# Mutating a minibinder against a Chloroflexota protein

An arginine in a helix near the target's N terminus stood out in this site, offering a positive charge, a long side chain to pack against and a backbone available for hydrogen bonding. The target was a phospholipase/carboxylesterase/thioesterase domain-containing protein from unclassified Chloroflexota, or possibly one domain of it.

Target sequence: MIMERIKMEYKTFDIFINPYYFRILKPLKNHSTQIYCLIHGWSGNEKSMSIFSSSIVDNSVIIFPRGPLQLGENEYAWVDIRNNAKPMFDDYAKISSGLFNSIQELVQSINLHPTNEKINLIGFSQGAAISAVLSILHPDKFHKVALLSGFLPSNPPTLKPEGLSSNNYYIAHGTRDTLVEFEKAIKLKNYLEEYHATTKFCKEDLGHKIGSTCLKNLKLYFQT

Starting binder, 64 residues: MILLFQLEYTDKDGDDITSFAEVDSDELAAFGLSLDDLNKGPVTIPYELSNGDMVEAVVERLRN

Backbone model:
Amino acid sequence: MIMERIKMEYKTFDIFINPYYFRILKPLKNHSTQIYCLIHGWSGNEKSMSIFSSSIVDNSVIIFPRGPLQLGENEYAWVDIRNNAKPMFDDYAKISSGLFNSIQELVQSINLHPTNEKINLIGFSQGAAISAVLSILHPDKFHKVALLSGFLPSNPPTLKPEGLSSNNYYIAHGTRDTLVEFEKAIKLKNYLEEYHATTKFCKEDLGHKIGSTCLKNLKLYFQT
Amino acid sequence: MILLFQLEYTDKDGDDITSFAEVDSDELAAFGLSLDDLNKGPVTIPYELSNGDMVEAVVERLRN
């Protein structure tokens, strides 16, 4: 019976906090200990990050926001890059601030009682850029932040010396990524470390995706 | 090879449930599942819950 292979079960429901749609997985067990927010990339949706649910701490609440920019049927984004748009850090910051406020409202509305007030992030591609910006703008609000096939938007702010010294990151990237060049992961890592963040880095000889080695390392990252 | 699956169903109280499973690819046929079909998209199967209730579950292979 496939039921004998079940790892975790969740009650699933949706909440709309204008303009953000959220899919929420709440563990069926007695209480939640942590909150994870999983942020999809360009043309994704609130189901796109489901594979990364296997990499988080058991009995955690999982929040899947949907990007507010609709690209097509079941296809969404955070920041528009069409028509030669070249969005910078501040453009990502505007969207990230709106998302942050809606997440805070969501947590209150579903009356969660986590053991840690800080939220964990997993972002992929454009969602990793959003996650990086969220954590840079609100360094005291996030616990562990995983940035998968991501980048730091251009023109990032100058922070206080050691301004990220309490922050912890996991960065994973394919060395043959032609959509988000591998060098962008290096620039992201260097910026975070310049402000004294702790980072772990994983690379694989792959394109724009996360392979089995970096998925295993992601699970280990959240367990420590 | 270990594969990751998502199962979605509605229980008889009307609650939507999502479950995650890790299954060896060699075991799929024993569960009545075809990897070829799952690679094409979600598959609906009859699914027995631990309390004996029968529901329809949507099974989807997870991959990035």
């Amino acid at each position: 019976m496939i039921m004998e292979r079940i790892k975790m079960e969740y009650k699933t429901f949706d909440i709309f906090i204008n303009p953000y749609y959220f899919r929420i997985l709440k563990p069926l067990k007695n209480h939640s200990t942590q909150i994870y927010c999983l942020i999809h990339g360009w043309s994704g949706n609130e189901k796109s990050m489901s594979i990364f649910s296997s990499s988080i701490v058991d009995n955690s609440v999982i929040i899947f926001p949907r990007g507010p920019l609709q690209l097509g049927e079941n296809e969404y984004a955070w920041v528009d890059i069409r028509n030669n748009a070249k969005p910078m850090f501040d453009d990502y910051a505007k969207i990230s601030s709106g998302l942050f406020n809606s997440i805070q409202e969501l947590v209150q509305s579903i009356n969660l009682h986590p053991t840690n007030e800080k939220i964990n992030l997993i972002g992929f591609s454009q969602g990793a850029a959003i996650s990086a910006v969220l954590s840079i703008l609100h360094p005291d609000k996030f616990h562990k932040v995983a940035l998968l096939s991501g980048f730091l938007p251009s023109n990032p702010p100058t922070l206080k010396p050691e301004g990220l010294s309490s922050n912890n990151y996991y960065i994973a990237h394919g060395t043959r990524d032609t959509l988000v060049e591998f060098e962008k992961a290096i620039k992201l890592k260097n910026y975070l470390e310049e402000y004294h963040a702790t980072t772990k880095f994983c690379k694989e000889d792959l394109g724009h995706k996360i392979g089995s080695t970096c998925l295993k390392n992601l699970k280990l990252y959240f367990q420590t | 090879m270990i594969l990751l699956f998502q199962l979605e169903y509605t229980d008889k109280d009307g609650d939507d449930i999502t479950s995650f499973a890790e299954v060896d690819s060699d075991e799929l046929a024993a569960f009545g599942l075809s990897l070829d079909d799952l690679n094409k998209g979600p598959v609906t199967i009859p699914y027995e819950l631990s309390n004996g209730d029968m529901v329809e579950a949507v099974v989807e292979r997870l991959r990035n």

All structures and binding outcomes here were predicted by computation, and none was measured in an assay.

The binder's second strand paired with the target's backbone between that arginine, Arg5, and Thr12. Each mutant was made from, and compared with, the best design so far, called the parent. Mutations were always in the binder.

## 1. Leu62 to Arg

Leu62, in a loop near the binder's C terminus, rested against target Ser50 and Ile51. Arginine made a far poorer predicted binder and was dropped. It only grazed those residues and target Lys47 and Ser48, while binder Asn64 lost its packing against target Ile210. A positive charge probably suited neither the hydrophobic Ile51 nor the nearby lysine.

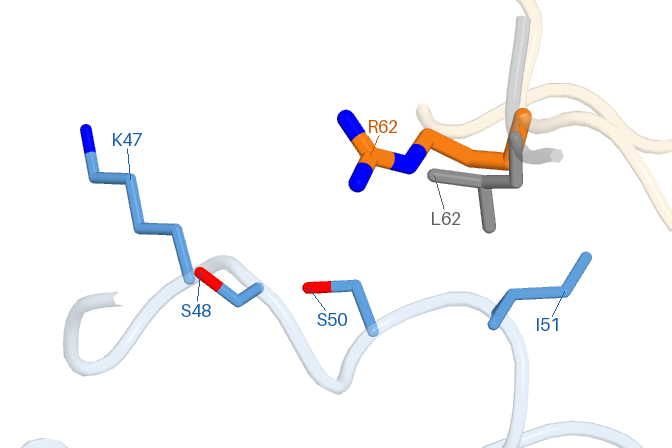
Leu62 to Arg beside target Lys47, Ser48, Ser50 and Ile51, with the old side chain gray, the new one orange and target residues blue. Throughout, dashed lines are the polar contacts of just the one model drawn; only those that persist from model to model count as bonds in the text.

## 2. Gln6 to Glu

Gln6, on the first strand, brushed target Arg23 and Ser50. The mutation was predicted to be harmless, and the parent stayed. Glutamate formed salt bridges with target Arg23 and Lys47 and a hydrogen bond to Ser50. Losses elsewhere, including a backbone bond to target Met8, may have offset these gains.

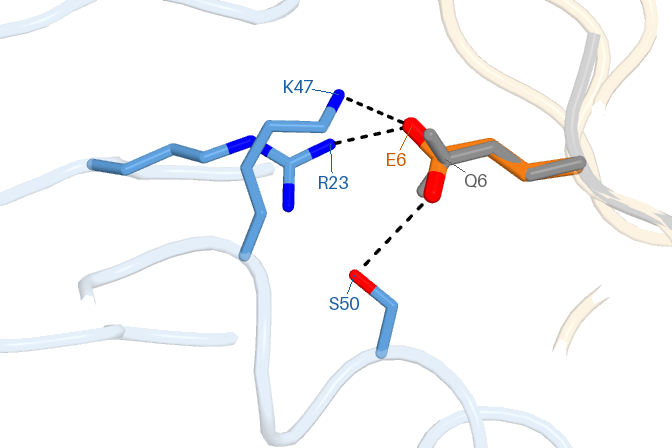
Gln6 to Glu, with target Arg23, Lys47 and Ser50.

## 3. Glu8 to Arg and Ser19 to Val

First-strand Glu8 had a salt bridge with target Arg23, while second-strand Ser19 touched target Ile6 and hydrogen-bonded to Glu9. Together the mutations were predicted to be harmful and were discarded. Arg8 found no stable partner. Val19 packed against target Ile6 and Glu9, but that glutamate lost its hydrogen bonds from binder positions 19 and 9. Either charge repulsion or the lost polar contacts could have been responsible.

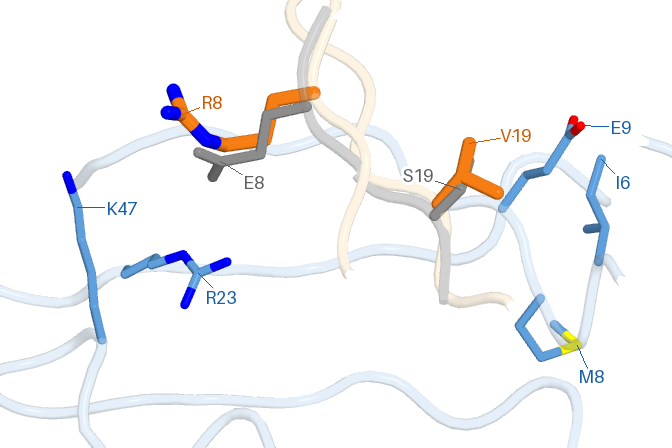
Glu8 to Arg and Ser19 to Val, with target Ile6, Glu9, Arg23 and Lys47.

## 4. Glu48 to Lys and Asn64 to Ser

Third-strand Glu48 skimmed target Met1 and Met3, and terminal Asn64 lay against target Ile210, hydrogen-bonding to its backbone. Predicted binding was about unchanged, so neither mutation was kept. Serine preserved both Ile210 interactions, and Lys48 remained peripheral, which probably made the charge reversal tolerable.

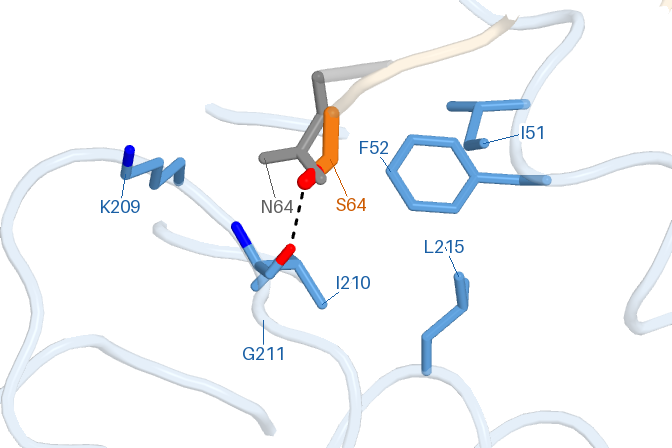
Asn64 to Ser, with target Ile210 and its neighbors.

## 5. Glu8 to Asp and Tyr47 to Trp

Glu8 paired with target Arg23, and third-strand Tyr47 covered target Ile2 and Met3. This mutant was an equivalent predicted binder and did not replace the parent. The shorter Asp8 lost the salt bridge, and binder Glu22 lost its backbone bond to target Arg5. Tryptophan additionally reached target Ile6, perhaps compensating.

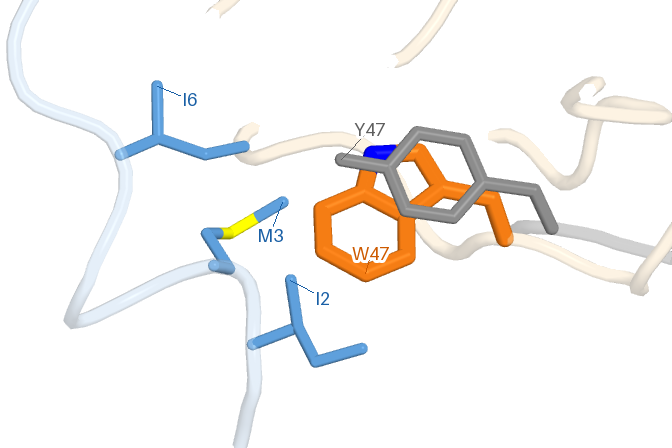
Tyr47 to Trp, with target Ile2, Met3 and Ile6.

## 6. Phe31 to Leu

Phe31, in the binder's helix, packed against target Met1, Ile2 and Arg5. Leucine was predicted to be harmless but was not adopted. It retained the first two contacts, suggesting that this hydrophobic patch did not require an aromatic ring.

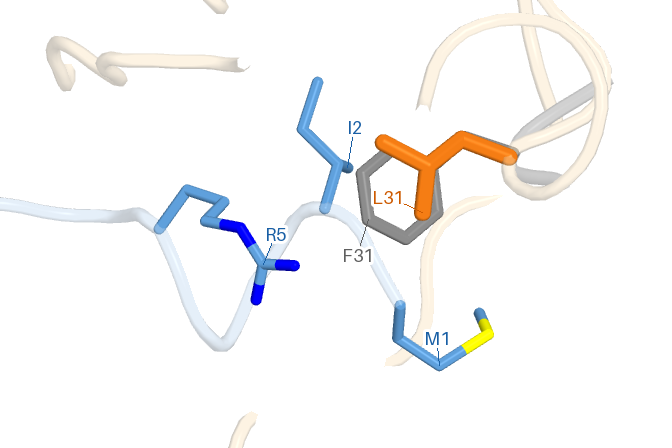
Phe31 to Leu, with target Met1, Ile2 and Arg5.

## 7. Arg63 to Gln

Loop residue Arg63 made only glancing contact with target Ile51. The mutant was neither a better nor a poorer predicted binder, and the parent stood. Glutamine was just as marginal, and a new salt bridge between binder Glu22 and target Lys7 brought no evident benefit.

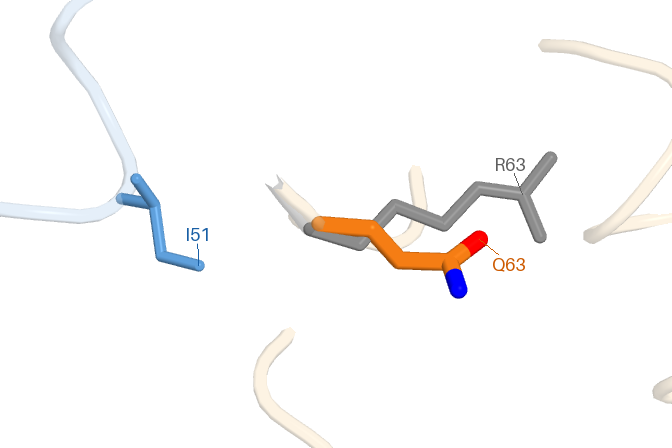
Arg63 to Gln, with target Ile51.

## 8. Phe31 to Val and Ser50 to Asn

Phe31 sat against target Met1, Ile2 and Arg5, while the binder's loop residue Ser50 scarcely reached target Met3. The pair was predicted to be harmless and was left behind. Asn50 stayed marginal. Valine, like leucine, held target Met1 and Ile2, and new packing of binder Ala21 and Leu33 against Ile2 may have made up for its smaller size.

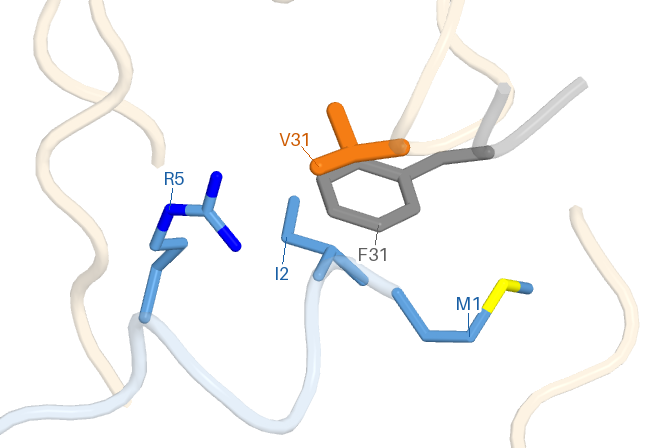
Phe31 to Val, with target Met1, Ile2 and Arg5.

## 9. Phe20 to Leu

Phe20, midway along the second strand, made backbone hydrogen bonds with target Lys7 and Met8 and contacted Tyr10, Leu25 and Ser53. Leucine gave a better predicted binder, which became the parent. It kept the backbone bonds and traded packing against target Leu25 for Met8. The smaller, branched side chain plausibly fitted more comfortably beside the paired strands.

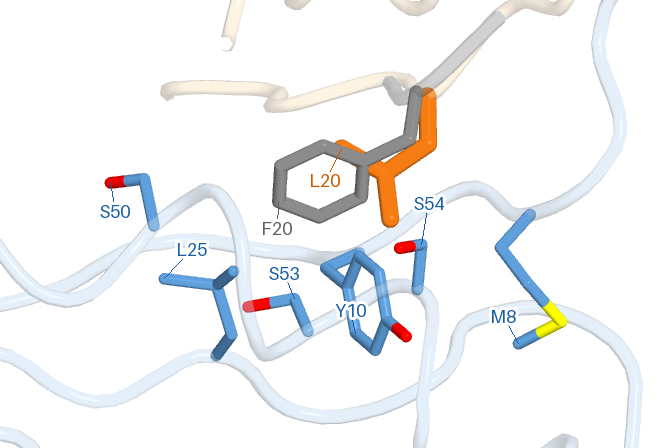
Phe20 to Leu, with target Met8, Tyr10, Leu25 and Ser53.

## 10. Ala21 to Glu and Leu33 to Phe

Second-strand Ala21 nestled against target Arg5 and Ile6, and loop residue Leu33 lightly touched target Ile2. The combination was predicted to be harmful and was dropped. Glu21 gained a salt bridge with target Arg5 and packing against Lys7, but Phe33 had no lasting target contact, and binder Leu7 and Ser19 lost theirs. The added bulk may have disturbed the surrounding fit.

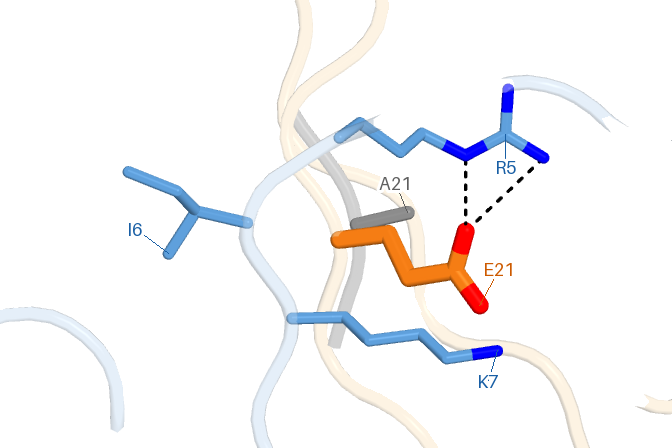
Ala21 to Glu, with target Arg5, Ile6 and Lys7.

## 11. Leu33 to Val

Leu33, at the fringe of target Ile2, was next changed alone. The result was a poorer predicted binder, so leucine stayed. Valine made no steady target contact, binder Val23 lost target Ile2, and binder Phe31 lost target Arg5. Leu33 may therefore have served to position its neighbors.

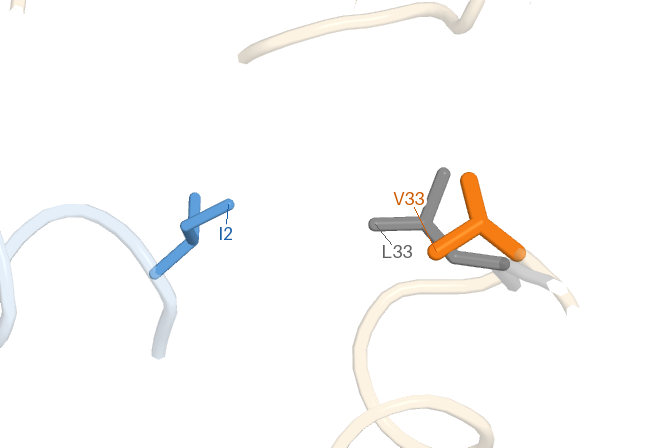
Leu33 to Val, with target Ile2.

## 12. Val23 to Ile and Asn64 to Leu

Second-strand Val23 contacted target Ile2 and Arg5, and Asn64 was hydrogen-bonded to target Ile210. These mutations were predicted to be helpful, and both joined Leu20 in the parent. Leu64 gave up the hydrogen bond but packed against target Ile51, Phe52, Ile210, Gly211 and Leu215, whereas Ile23 kept only Arg5. Filling that hydrophobic patch with Leu64 seemed the likelier explanation, though neither mutation was tested alone.

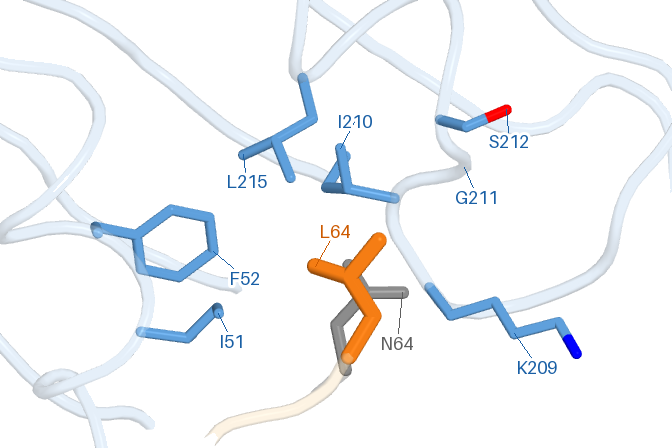
Asn64 to Leu, with target Ile51, Phe52, Ile210, Gly211 and Leu215.

## 13. Leu4 to Phe and Glu27 to Arg

First-strand Leu4 leaned on target Ser54, and Glu27, in the helix, formed a salt bridge with target Arg5. A poorer predicted binder resulted and was set aside. Phe4 added contact with target Ile51, but Arg27 placed a positive charge close to target Arg5. Repulsion was a likely cause, although the phenylalanine could have contributed.

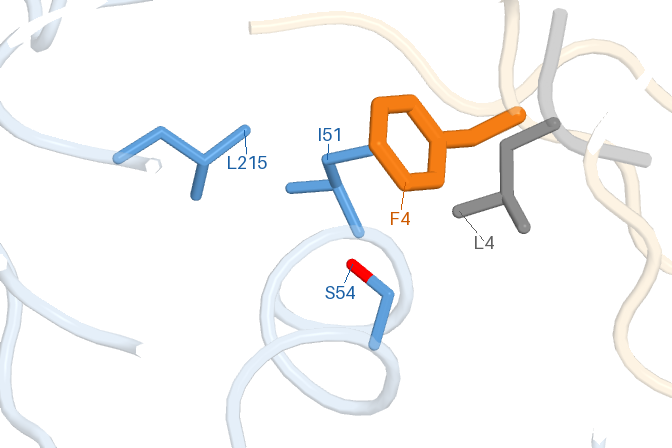
Leu4 to Phe, with target Ile51, Ser54 and Leu215.

## 14. Asp16 to Asn and Ile17 to Gln

On the second strand, Asp16 shared a backbone hydrogen bond with target Thr12, and Ile17 loosely bordered target Glu9 through Thr12 and Leu28. The pair was predicted to be very harmful and was rejected. The backbone bond survived and Gln17 packed against target Leu28, but binder Asp15 lost its salt bridge to target Lys11, and binder Ser19 its bond to target Glu9. Removing a negative charge and a strand-favoring isoleucine may have unsettled this end of the interface.

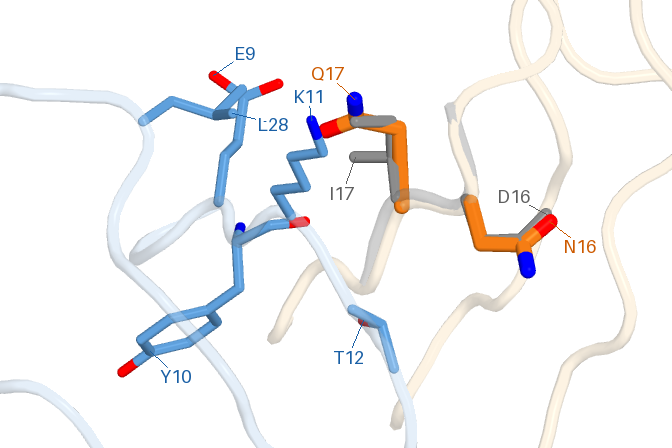
Asp16 to Asn and Ile17 to Gln, with target Glu9 through Thr12 and Leu28.

## 15. Leu62 to Glu and Leu64 to Ile

Leu62 covered target Ser50 and Ile51, next to the hydrophobic patch occupied by Leu64. This mutant was a much poorer predicted binder, and both leucines stayed. Glu62 kept the same partners, while Ile64 held only target Phe52 and Ile210. A charge against a nonpolar surface and a differently branched side chain could each have been costly.

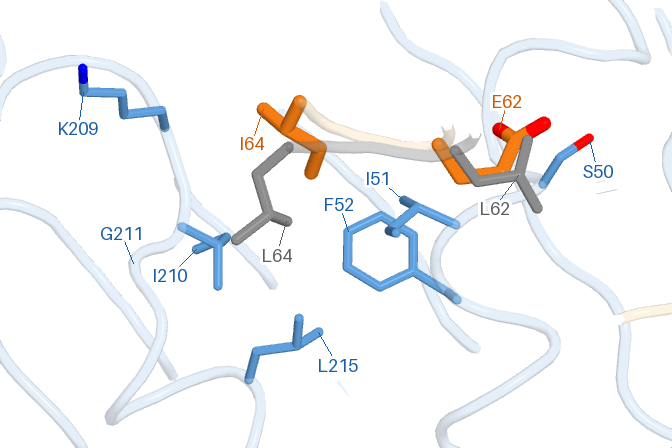
Leu62 to Glu and Leu64 to Ile, with target Ser50, Ile51, Phe52, Ile210 and Leu215.

## 16. Glu8 to Asp and Glu27 to Asp

In this parent, Glu8 formed salt bridges with target Arg23 and Lys47, and Glu27 with target Arg5. Shortening both was predicted to be strongly harmful, and the parent was retained. Asp8 lost its partners, Asp27 kept its bridge and touched target Ile2, and the binder shifted. Since Asp8 had been tolerated in mutant 5, the cost may have come from Asp27, the combination or the changed parent.

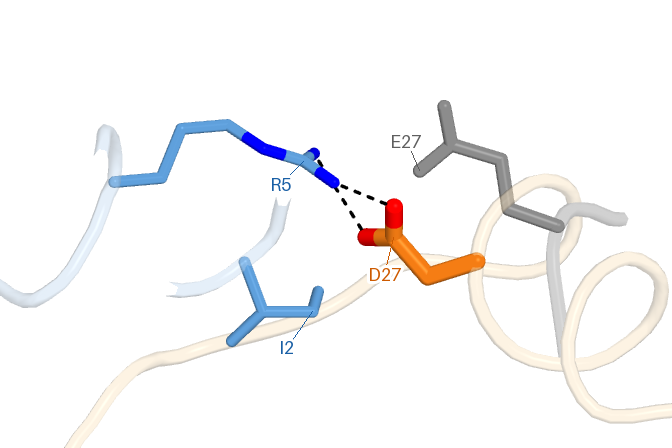
Glu27 to Asp, with target Ile2 and Arg5 and the old binder overlaid on the new pose.

## 17. Glu8 to Met and Tyr47 to Arg

Glu8 engaged target Arg23 and Lys47, and Tyr47 lay over target Ile2 and Met3. The mutant was a poorer predicted binder and was not kept. Methionine made no stable contact. Arg47 packed against target Ile2 and Ile6 and formed a salt bridge with Glu9, which apparently did not repay the loss of two bridges and the aromatic packing.

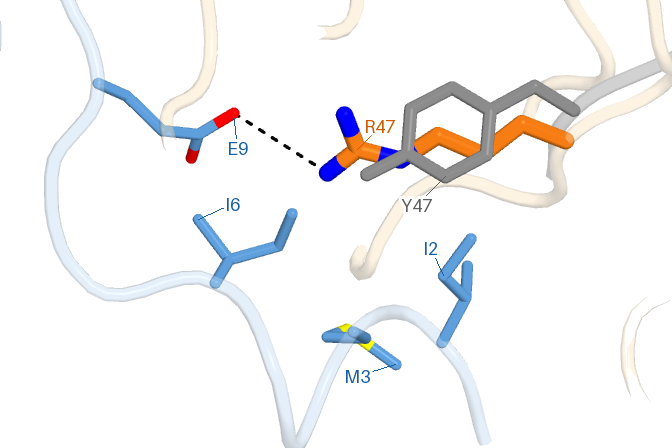
Tyr47 to Arg, with target Ile2, Met3, Ile6 and Glu9.

## The final design and what the target favored

The best design was mutant 12, carrying Phe20 to Leu, Val23 to Ile and Asn64 to Leu. It was a far better predicted binder than the start, with a confidently modelled interface.

Final sequence: MILLFQLEYTDKDGDDITSLAEIDSDELAAFGLSLDDLNKGPVTIPYELSNGDMVEAVVERLRL

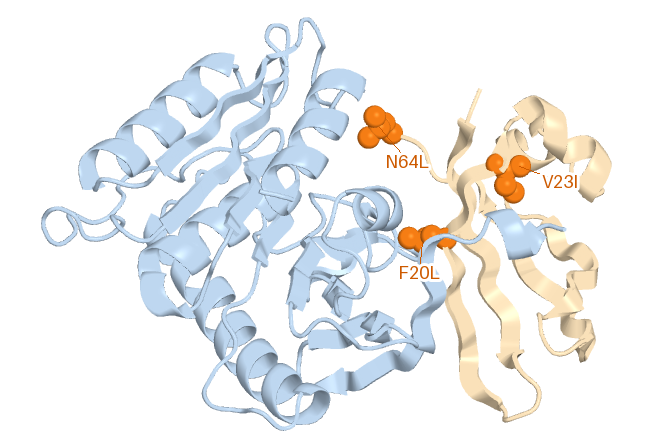
The final complex, with the target pale blue, the binder pale orange and side chains that differ from the start as orange spheres.

The predictions favored a binder strand paired to the target through positions 16, 18, 20 and 22, with leucine rather than phenylalanine at 20. They favored leucines at 62 and 64 for the hydrophobic surface around target Ile51, although Leu64 arrived only together with Ile23. Glutamates at 8 and 27 complemented target Arg23, Lys47 and Arg5. Over the target's N terminus, position 31 accepted several hydrophobic residues, and 47 accepted tyrosine or tryptophan.

The predictions argued against a charge at 62 and against replacing the supporting Leu33. Less certainly, since the evidence came from paired mutations, they disfavored arginine at 8, 27 or 47, glutamate at 21, shortening both Glu8 and Glu27, and replacing Asp16 and Ile17 together. Extra salt bridges alone did not improve predicted binding, while both gains involved a well-placed leucine.